# Fitting a helical minibinder to a thioredoxin surface

How can a helix cover exposed aromatic rings while also satisfying the charged side chains and backbone groups between them? That is the problem posed by this site on a thioredoxin family protein from Succinivibrionaceae. Every verdict on binding here, like every structure, comes from computation rather than measurement.

Target: MSLAINSAADFEREVLGATGQVFAFFTAKWCPYCRIQVPRIEELASKLNFTLDMVDVDAAAGVDDRYDVQTIPSLLVFKEGKLCAREMVAYMQPHELEQWVQAQL

Starting 78-residue minibinder: QKELSKEEREELAKLIIDAFKIMYEIAKNKKDPKAERRIAKMLRSFEIMMKHSEDPGEVMEEFMEQFEEMFKELFEKQ

Structure prediction before any mutation:
């Protein structure tokens, strides 16, 4: 199940305030490889039933800087509001993305 | 479509990097920090994708398309 994060306040509430595991996918409309990876991560979220939050770095300004997200798309995993894992996912093939995600579950 | 040689790809990649750096300086001089941030992330992403991609020609095509869009937006805000 995916949720759009369009402000820093949304991020605080929905990612940092969550009581479980959240996969935060950092994206932007101008991002060349987001178009390729978004359908893939959304499919994995449905298939593997994890919480996916889509963080738009323009709309949620400053959140990317807070976590030193230098490239997009990137996937950051939070548990009980604490960052536990992160990865640059732009260059990943579908099987690499699935393997990485599964390792975090 | 004819593939470029390794040397031709490296030279084009360098030119693309230089073009992003120039666009970054233009955004900086215009005091447009949102554009600065976007261009910096694009440049960083391009460098990483060129290093890791199995299809550098495709990477260059994708990033040049987005460069053109960003360049238009930067000029039209004048």
């Amino acid at each position: 199940m995916s949720l759009a994060i369009n402000s820093a306040a949304d991020f605080e509430r929905e990612v940092l305030g969550a009581t479980g595991q959240v996969f935060a996918f950092f994206t932007a409309k101008w991002c060349p490889y987001c178009r390729i990876q978004v359908p893939r991560i959304e499919e994995l979220a449905s298939k593997l039933n994890f919480t996916l939050d889509m963080v738009d770095v323009d709309a949620a300004a400053g959140v990317d800087d807070r976590y030193d997200v230098q490239t997009i798309p990137s996937l950051l995993v939070f548990k009980e509001g604490k960052l536990c894992a992160r990865e640059m996912v732009a260059y990943m093939q579908p099987h690499e993305l699935e393997q990485w995600v599964q390792a975090q579950l | 479509q004819k593939e470029l040689s390794k040397e031709e790809r490296e030279e084009l990649a360098k030119l693309i990097i230089d073009a992003f750096k120039i666009m970054y300086e233009i955004a900086k001089n215009k005091k447009d920090p949102k554009a600065e941030r976007r261009i910096a992330k694009m440049l960083r992403s391009f460098e990483i994708m060129m290093k890791h991609s199995e299809d550098p020609g495709e990477v260059m095509e994708e990033f040049m398309e987005q460069f053109e869009e960003m360049f238009k937006e930067l000029f039209e805000k004048q």

Each step mutates the parent, the best design so far. Mutated residues belong to the binder, and the partners they touch belong to the target.

## Met49Asp

Met49, on helix 2, rests against Tyr33, Ala90 and Tyr91. Would aspartate hurt binding? No, it is actually predicted to help greatly, and this becomes the parent.

The binder shifts, and Asp49 keeps Tyr33 while hydrogen bonding to Tyr91. A short polar group may suit these tyrosines, although contacts change elsewhere too.

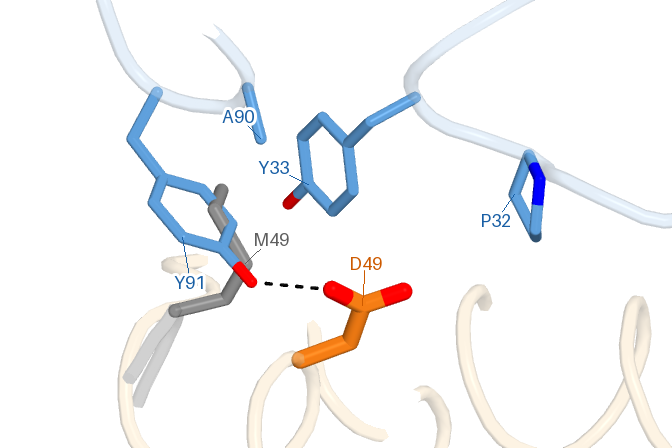
Met49Asp near target Tyr33 and Tyr91, with the old side chain gray, the new orange and target residues blue. Dashes in these pictures mark polar contacts in a single prediction; the discussion ignores those that don't recur across predictions.

## Lys41Met, Ile48Arg, His52Asn

Along helix 2, Lys41 forms a salt bridge with Asp64, Ile48 touches Thr71 and Tyr91, and His52 meets Tyr91. Should we expect better or worse binding from this variant? Far worse, so the parent stays.

Met41 spreads across Trp30 and Ile72, Arg48 gains hydrogen bonds, and Asn52 still meets Tyr91. These contacts do not explain the drop.

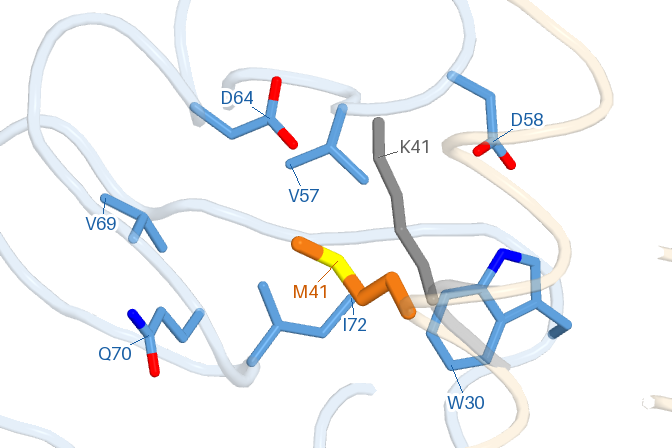
Lys41Met near target Trp30, Asp64 and Ile72.

## Lys41Arg, Met42Ala, Arg44Met

Lys41 and Met42 lie against Trp30, while Arg44 hydrogen bonds to the Gln70 backbone. Does this variant hold on more tightly? Seemingly not; its predicted grip loosens sharply.

No reliable bound arrangement emerges, so we cannot trace the loss to particular contacts.

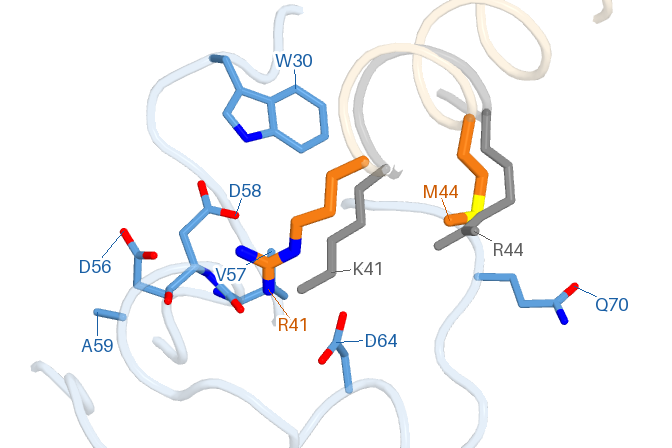
Lys41Arg and Arg44Met, overlaid on the parent's pose, near target Trp30, Asp64 and Gln70.

## Ser45Tyr, Asp49Asn, Phe63Leu

Ser45 and helix 3's Phe63 touch Trp30, and Asp49 bonds to Tyr91. What would you anticipate from replacing them? The prediction is a decline.

Tyr45 and Asn49 find new hydrogen bonds, but the Tyr91 bond disappears, Leu63 leaves Trp30, and binder Arg38 loses its salt bridge to Asp58. The losses may outweigh the gains.

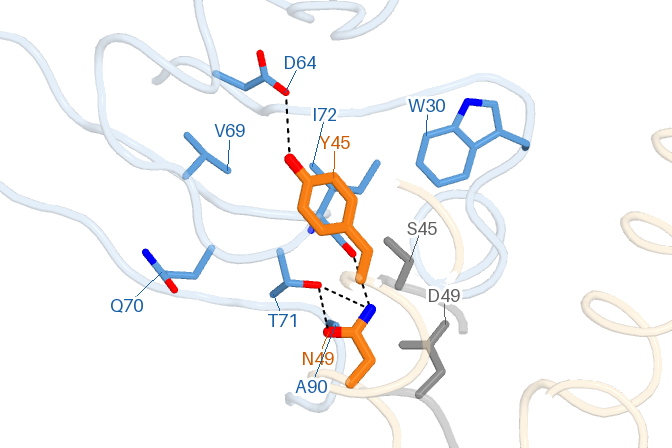
Ser45Tyr and Asp49Asn near target Trp30, Asp64 and Thr71.

## Lys41Met, Ser45Asn, Glu58Phe

Lys41 pairs with Asp64, Ser45 touches Trp30, and Glu58, on helix 3, has no steady partner. Is the variant stronger or weaker? Stronger, as modelled, and all three mutations carry forward.

Met41 lies against Trp30, Thr71 and Ile72. Asn45 hydrogen bonds to Thr71 and the Ile72 backbone, while Phe58 covers Pro32, Tyr33 and Ile36. Nonpolar burial and polar pairing could both contribute.

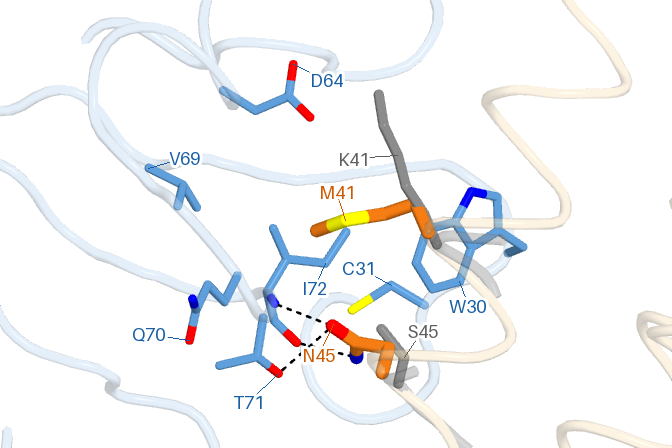
Lys41Met and Ser45Asn near target Trp30, Thr71 and Ile72.

## Met64Gly

Met64, on helix 3, makes no lasting target contact. Does glycine give a tighter or looser binder than the parent? Much looser, by prediction.

Gly64 also lacks a partner, but the binder shifts and its Asn45 loses the Thr71 bond. Glycine favors flexibility and removes side-chain packing, so it may undermine the helix.

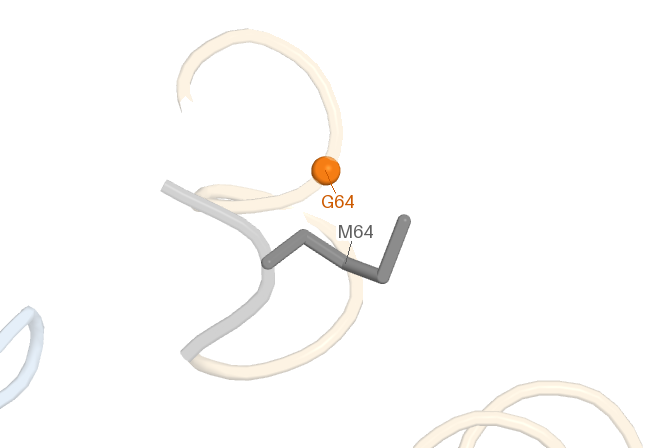
Met64Gly, with the parent overlaid on the new pose and no target residue nearby.

## His52Asn, Gln66Asn, Glu68Met

His52 touches Tyr91, Gln66 touches Trp30, and Glu68 has no regular partner. Would these mutations hurt? Yes, they are predicted to hurt badly.

The pose moves: Asn52 leaves Tyr91, Asn66 trades Trp30 for Pro32 and Arg35, and Met68 remains unengaged. Losing contact with those rings is a plausible cost.

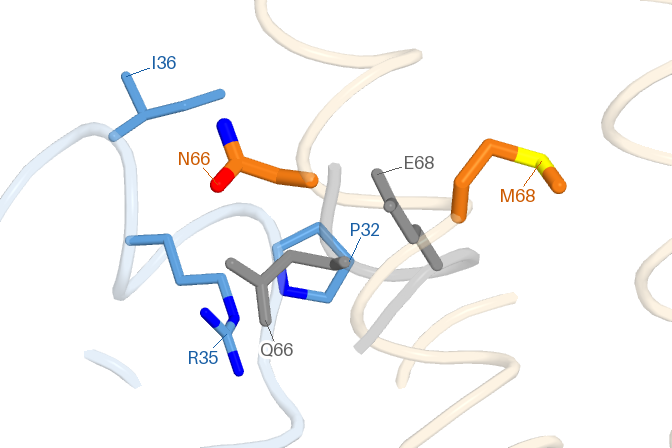
Gln66Asn and Glu68Met, with the parent overlaid on the new pose, and target Pro32, Arg35 and Ile36.

## His52Glu

His52 leans on Tyr91. If we order the glutamate variant, should it bind better or worse? Worse; computed binding drops steeply.

Glu52 holds no steady contact, and binder Asn45 loses its Thr71 bond. A carboxylate probably substitutes poorly for a ring beside tyrosine.

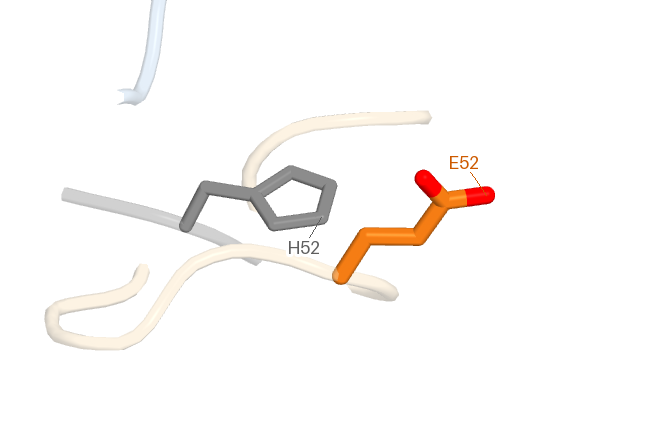
His52Glu, with the parent overlaid on the new pose and no target residue close enough to draw.

## Met41Leu, Asn45Thr, Phe63Tyr

Met41 and Asn45 reach Trp30, Thr71 and Ile72, while Phe63 covers Trp30 and Pro32. Does the grip tighten? Apparently not; it is predicted to stay similar, and the parent remains.

Leu41 and Thr45 keep only Trp30, and Tyr63 preserves the ring's contacts. Why the lost hydrogen bonds cost so little is unclear.

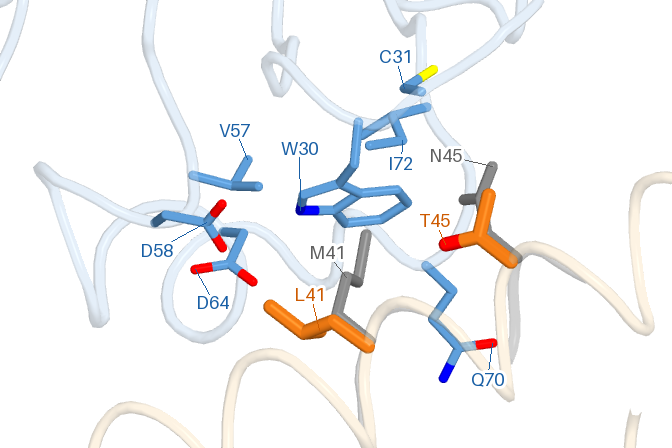
Met41Leu and Asn45Thr near target Trp30 and Ile72.

## His52Phe, Phe63Tyr, Gln66Ala

His52 meets Tyr91, and Phe63 and Gln66 meet Trp30. What outcome would you expect? Essentially no change is predicted, so we keep the parent.

Phe52 and Tyr63 retain their partners, while Ala66 only grazes Trp30. Exchanging one ring for another seems tolerable here.

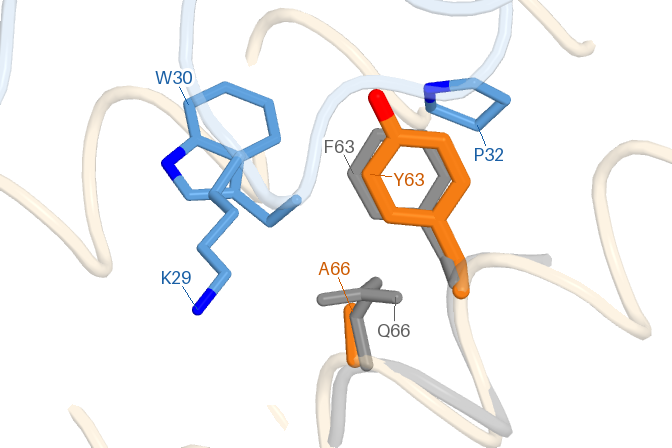
Phe63Tyr and Gln66Ala near target Trp30 and Pro32.

## Arg37Trp, Met42Tyr, Arg44Lys

On helix 2, Arg37 touches Ala61, Met42 touches Trp30, and Arg44 touches Gln70. Which word fits the variant, stronger or weaker? Weaker, by a wide computed margin.

The binder cannot be placed with confidence. The bulky rings might crowd the interface, but we have no contacts to check.

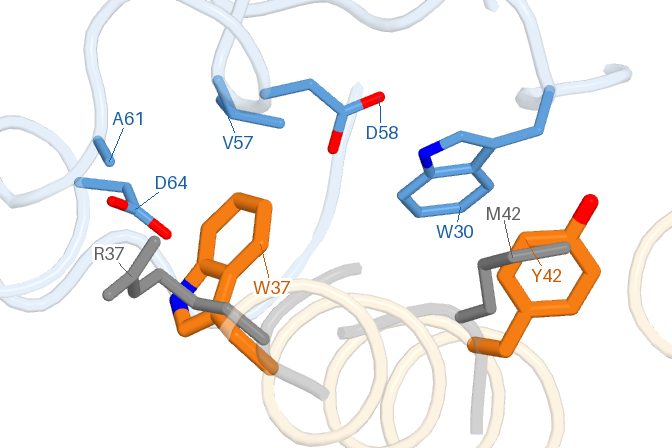
Arg37Trp and Met42Tyr near target Trp30 and Ala61.

## Asn45Asp, Ser53Ala, Glu62Arg

Asn45 bonds to Thr71, the binder's loop residue Ser53 bonds to Tyr33, and Glu62 forms a salt bridge with Arg35. Is this variant tighter or looser? Far looser, the prediction says.

Asp45 loses Thr71, Ala53 merely brushes Tyr33, and Arg62 brings positive charge beside Arg35. Repulsion and lost hydrogen bonds may both matter.

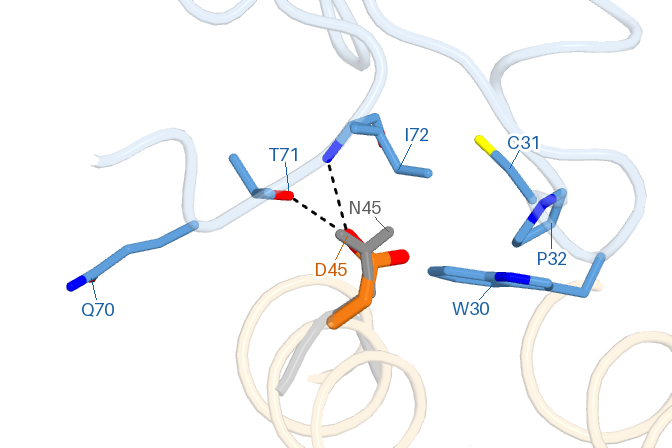
Asn45Asp near target Trp30, Thr71 and Ile72.

## Asp49Trp, Phe58Asp, Glu62Asp

Asp49 bonds to Tyr91, Phe58 covers Pro32, Tyr33 and Ile36, and Glu62 pairs with Arg35. Would changing them harm binding? Yes, severe harm is predicted.

In a shifted pose, Asp62 keeps the salt bridge, but Trp49 loses Tyr91 and Asp58 abandons the nonpolar patch. Those losses are the likelier causes.

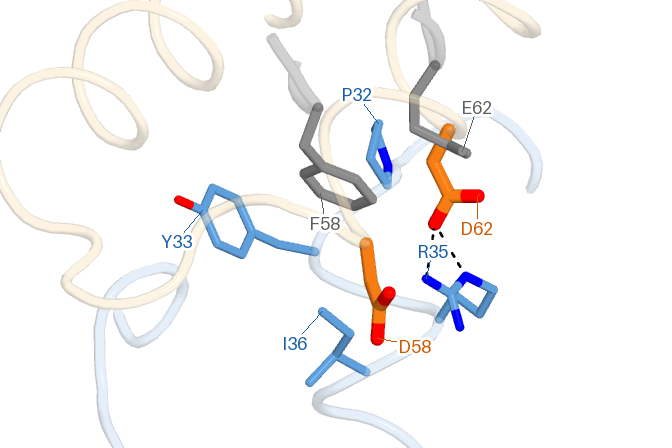
Glu62Asp and Phe58Asp near target Tyr33, Arg35 and Ile36.

## Met42Gln, Ile48Arg, Gln66Val

Met42 and Gln66 touch Trp30, and Ile48 touches Thr71. Would we be ordering a better or worse binder? Better; predicted binding improves, and this becomes the parent.

Gln42 and Val66 stay on Trp30. Arg48 reaches Met88 and hydrogen bonds to Thr71, Tyr91 and the Ile72 backbone, while binder Asn45 gives up its Thr71 bond. Arginine's reach and hydrogen bond donors may help, though its effect is not isolated and it accompanied a loss earlier.

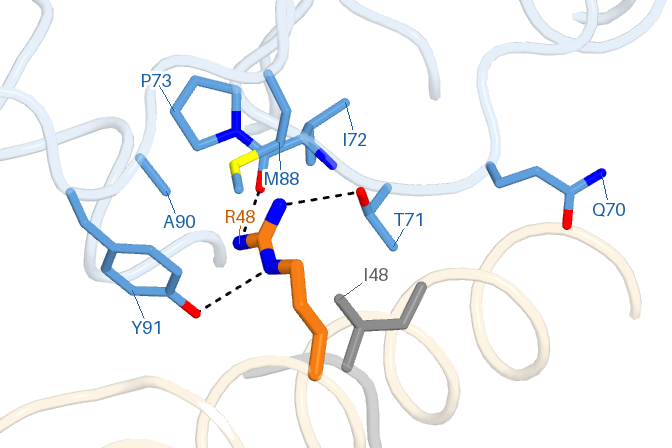
Ile48Arg near target Thr71, Ile72, Met88 and Tyr91.

## Met64Gly in the Arg48 parent

Met64 still has no steady target partner. Does the glycine variant hold more tightly this time? Seemingly not; its modelled grip is far looser.

The contacts offer no explanation, which again suggests a role in supporting the binder's fold.

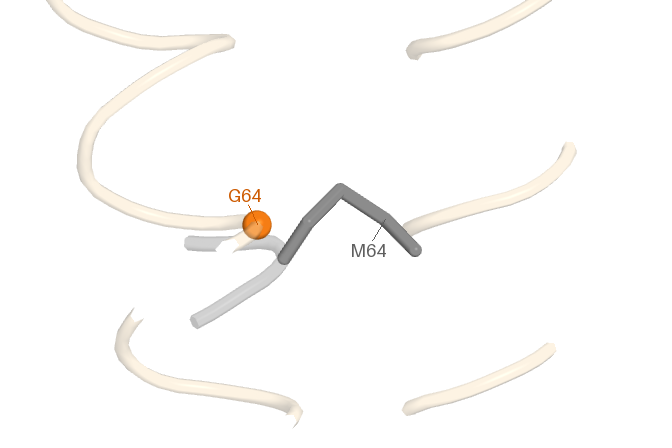
Met64Gly, with no target residue nearby.

## Gln42Gly, Arg44Gln, Arg48Lys

Gln42 touches Trp30, Arg44 bonds to the Gln70 backbone, and Arg48 bonds to Thr71, Ile72 and Tyr91. What do you anticipate? A decline is computed.

Gly42 and Gln44 scarcely reach the target. Lys48 lies against Thr71 and Met88 without hydrogen bonding, hinting that positive charge alone is insufficient.

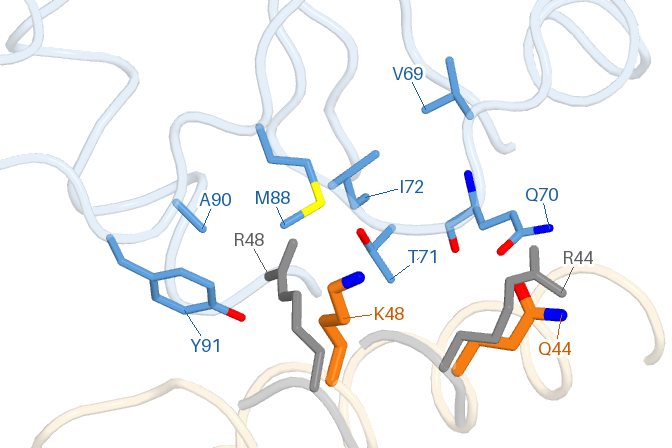
Arg48Lys and Arg44Gln near target Gln70, Thr71 and Met88.

## Met41Gln, Ser53Ala, Phe58Gln

Met41 nestles against Trp30 and Ile72, while Ser53 and Phe58 engage Tyr33. Stronger or weaker? Much weaker, as predicted.

No dependable pose results. Putting polar amides in place of nonpolar side chains may remove useful burial, but that remains an inference.

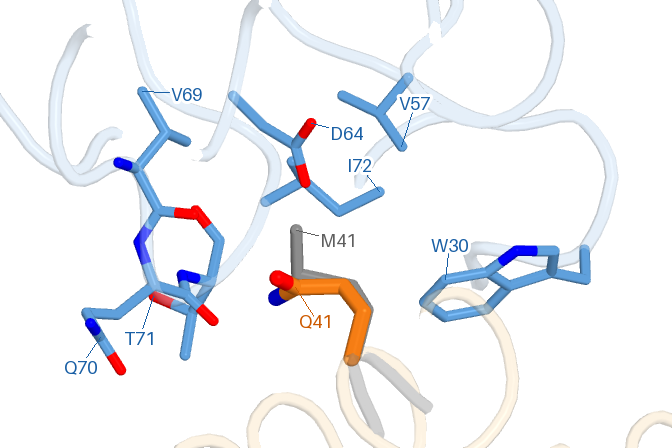
Met41Gln, overlaid on the parent's pose, near target Trp30, Asp64 and Ile72.

## His52Glu in the Arg48 parent

His52 still rests on Tyr91. Relative to this parent, is the glutamate variant tighter or looser? It is expected to be far looser.

Glu52 does touch Tyr91 here, so lost contact cannot explain both glutamate results. Its charge or missing ring probably matters.

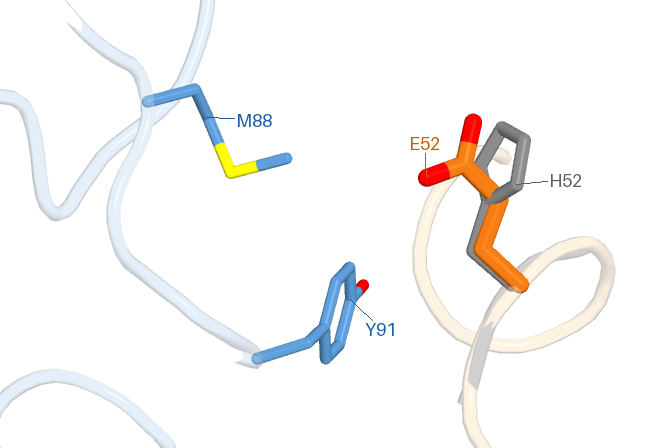
His52Glu near target Met88 and Tyr91.

## What does this target want?

The best design carries Lys41Met, Met42Gln, Ser45Asn, Ile48Arg, Met49Asp, Glu58Phe and Gln66Val. It is predicted to bind far better than the start, with a confidently modelled interface.

Final sequence: QKELSKEEREELAKLIIDAFKIMYEIAKNKKDPKAERRIAMQLRNFERDMKHSEDPGFVMEEFMEVFEEMFKELFEKQ

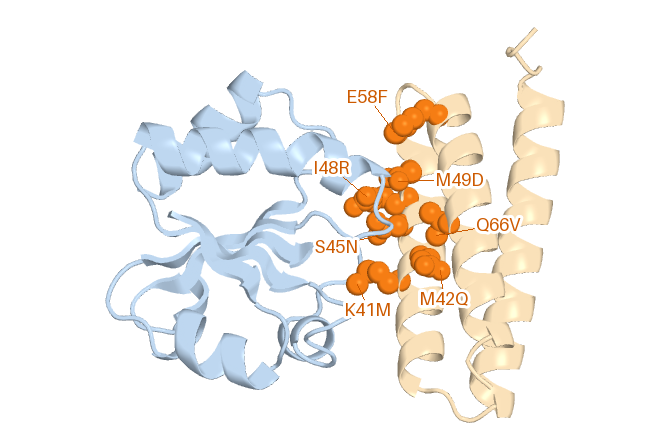
The final complex, with the target pale blue, the binder pale orange and mutated side chains as orange spheres.

On binder helix 2, the predictions favor a nonpolar residue at 41 against Trp30, with Arg44, Asn45 and Arg48 hydrogen bonding along the target's Gln70 to Ile72 loop. Target Tyr91 is well served by aspartate at 49 and a ring at 52, and target Tyr33 by serine at 53. On helix 3, they favor aromatic residues at 58 and 63 around target Pro32, and an acid at 62 facing Arg35. Most of these preferences come from grouped mutations and are tentative.

The predictions argue most directly against glutamate at binder position 52 and glycine at 64, even though 64 makes no steady target contact. Less certainly, they discourage polar residues at 58, positive charge at 62, and bulky rings at 37 and 42.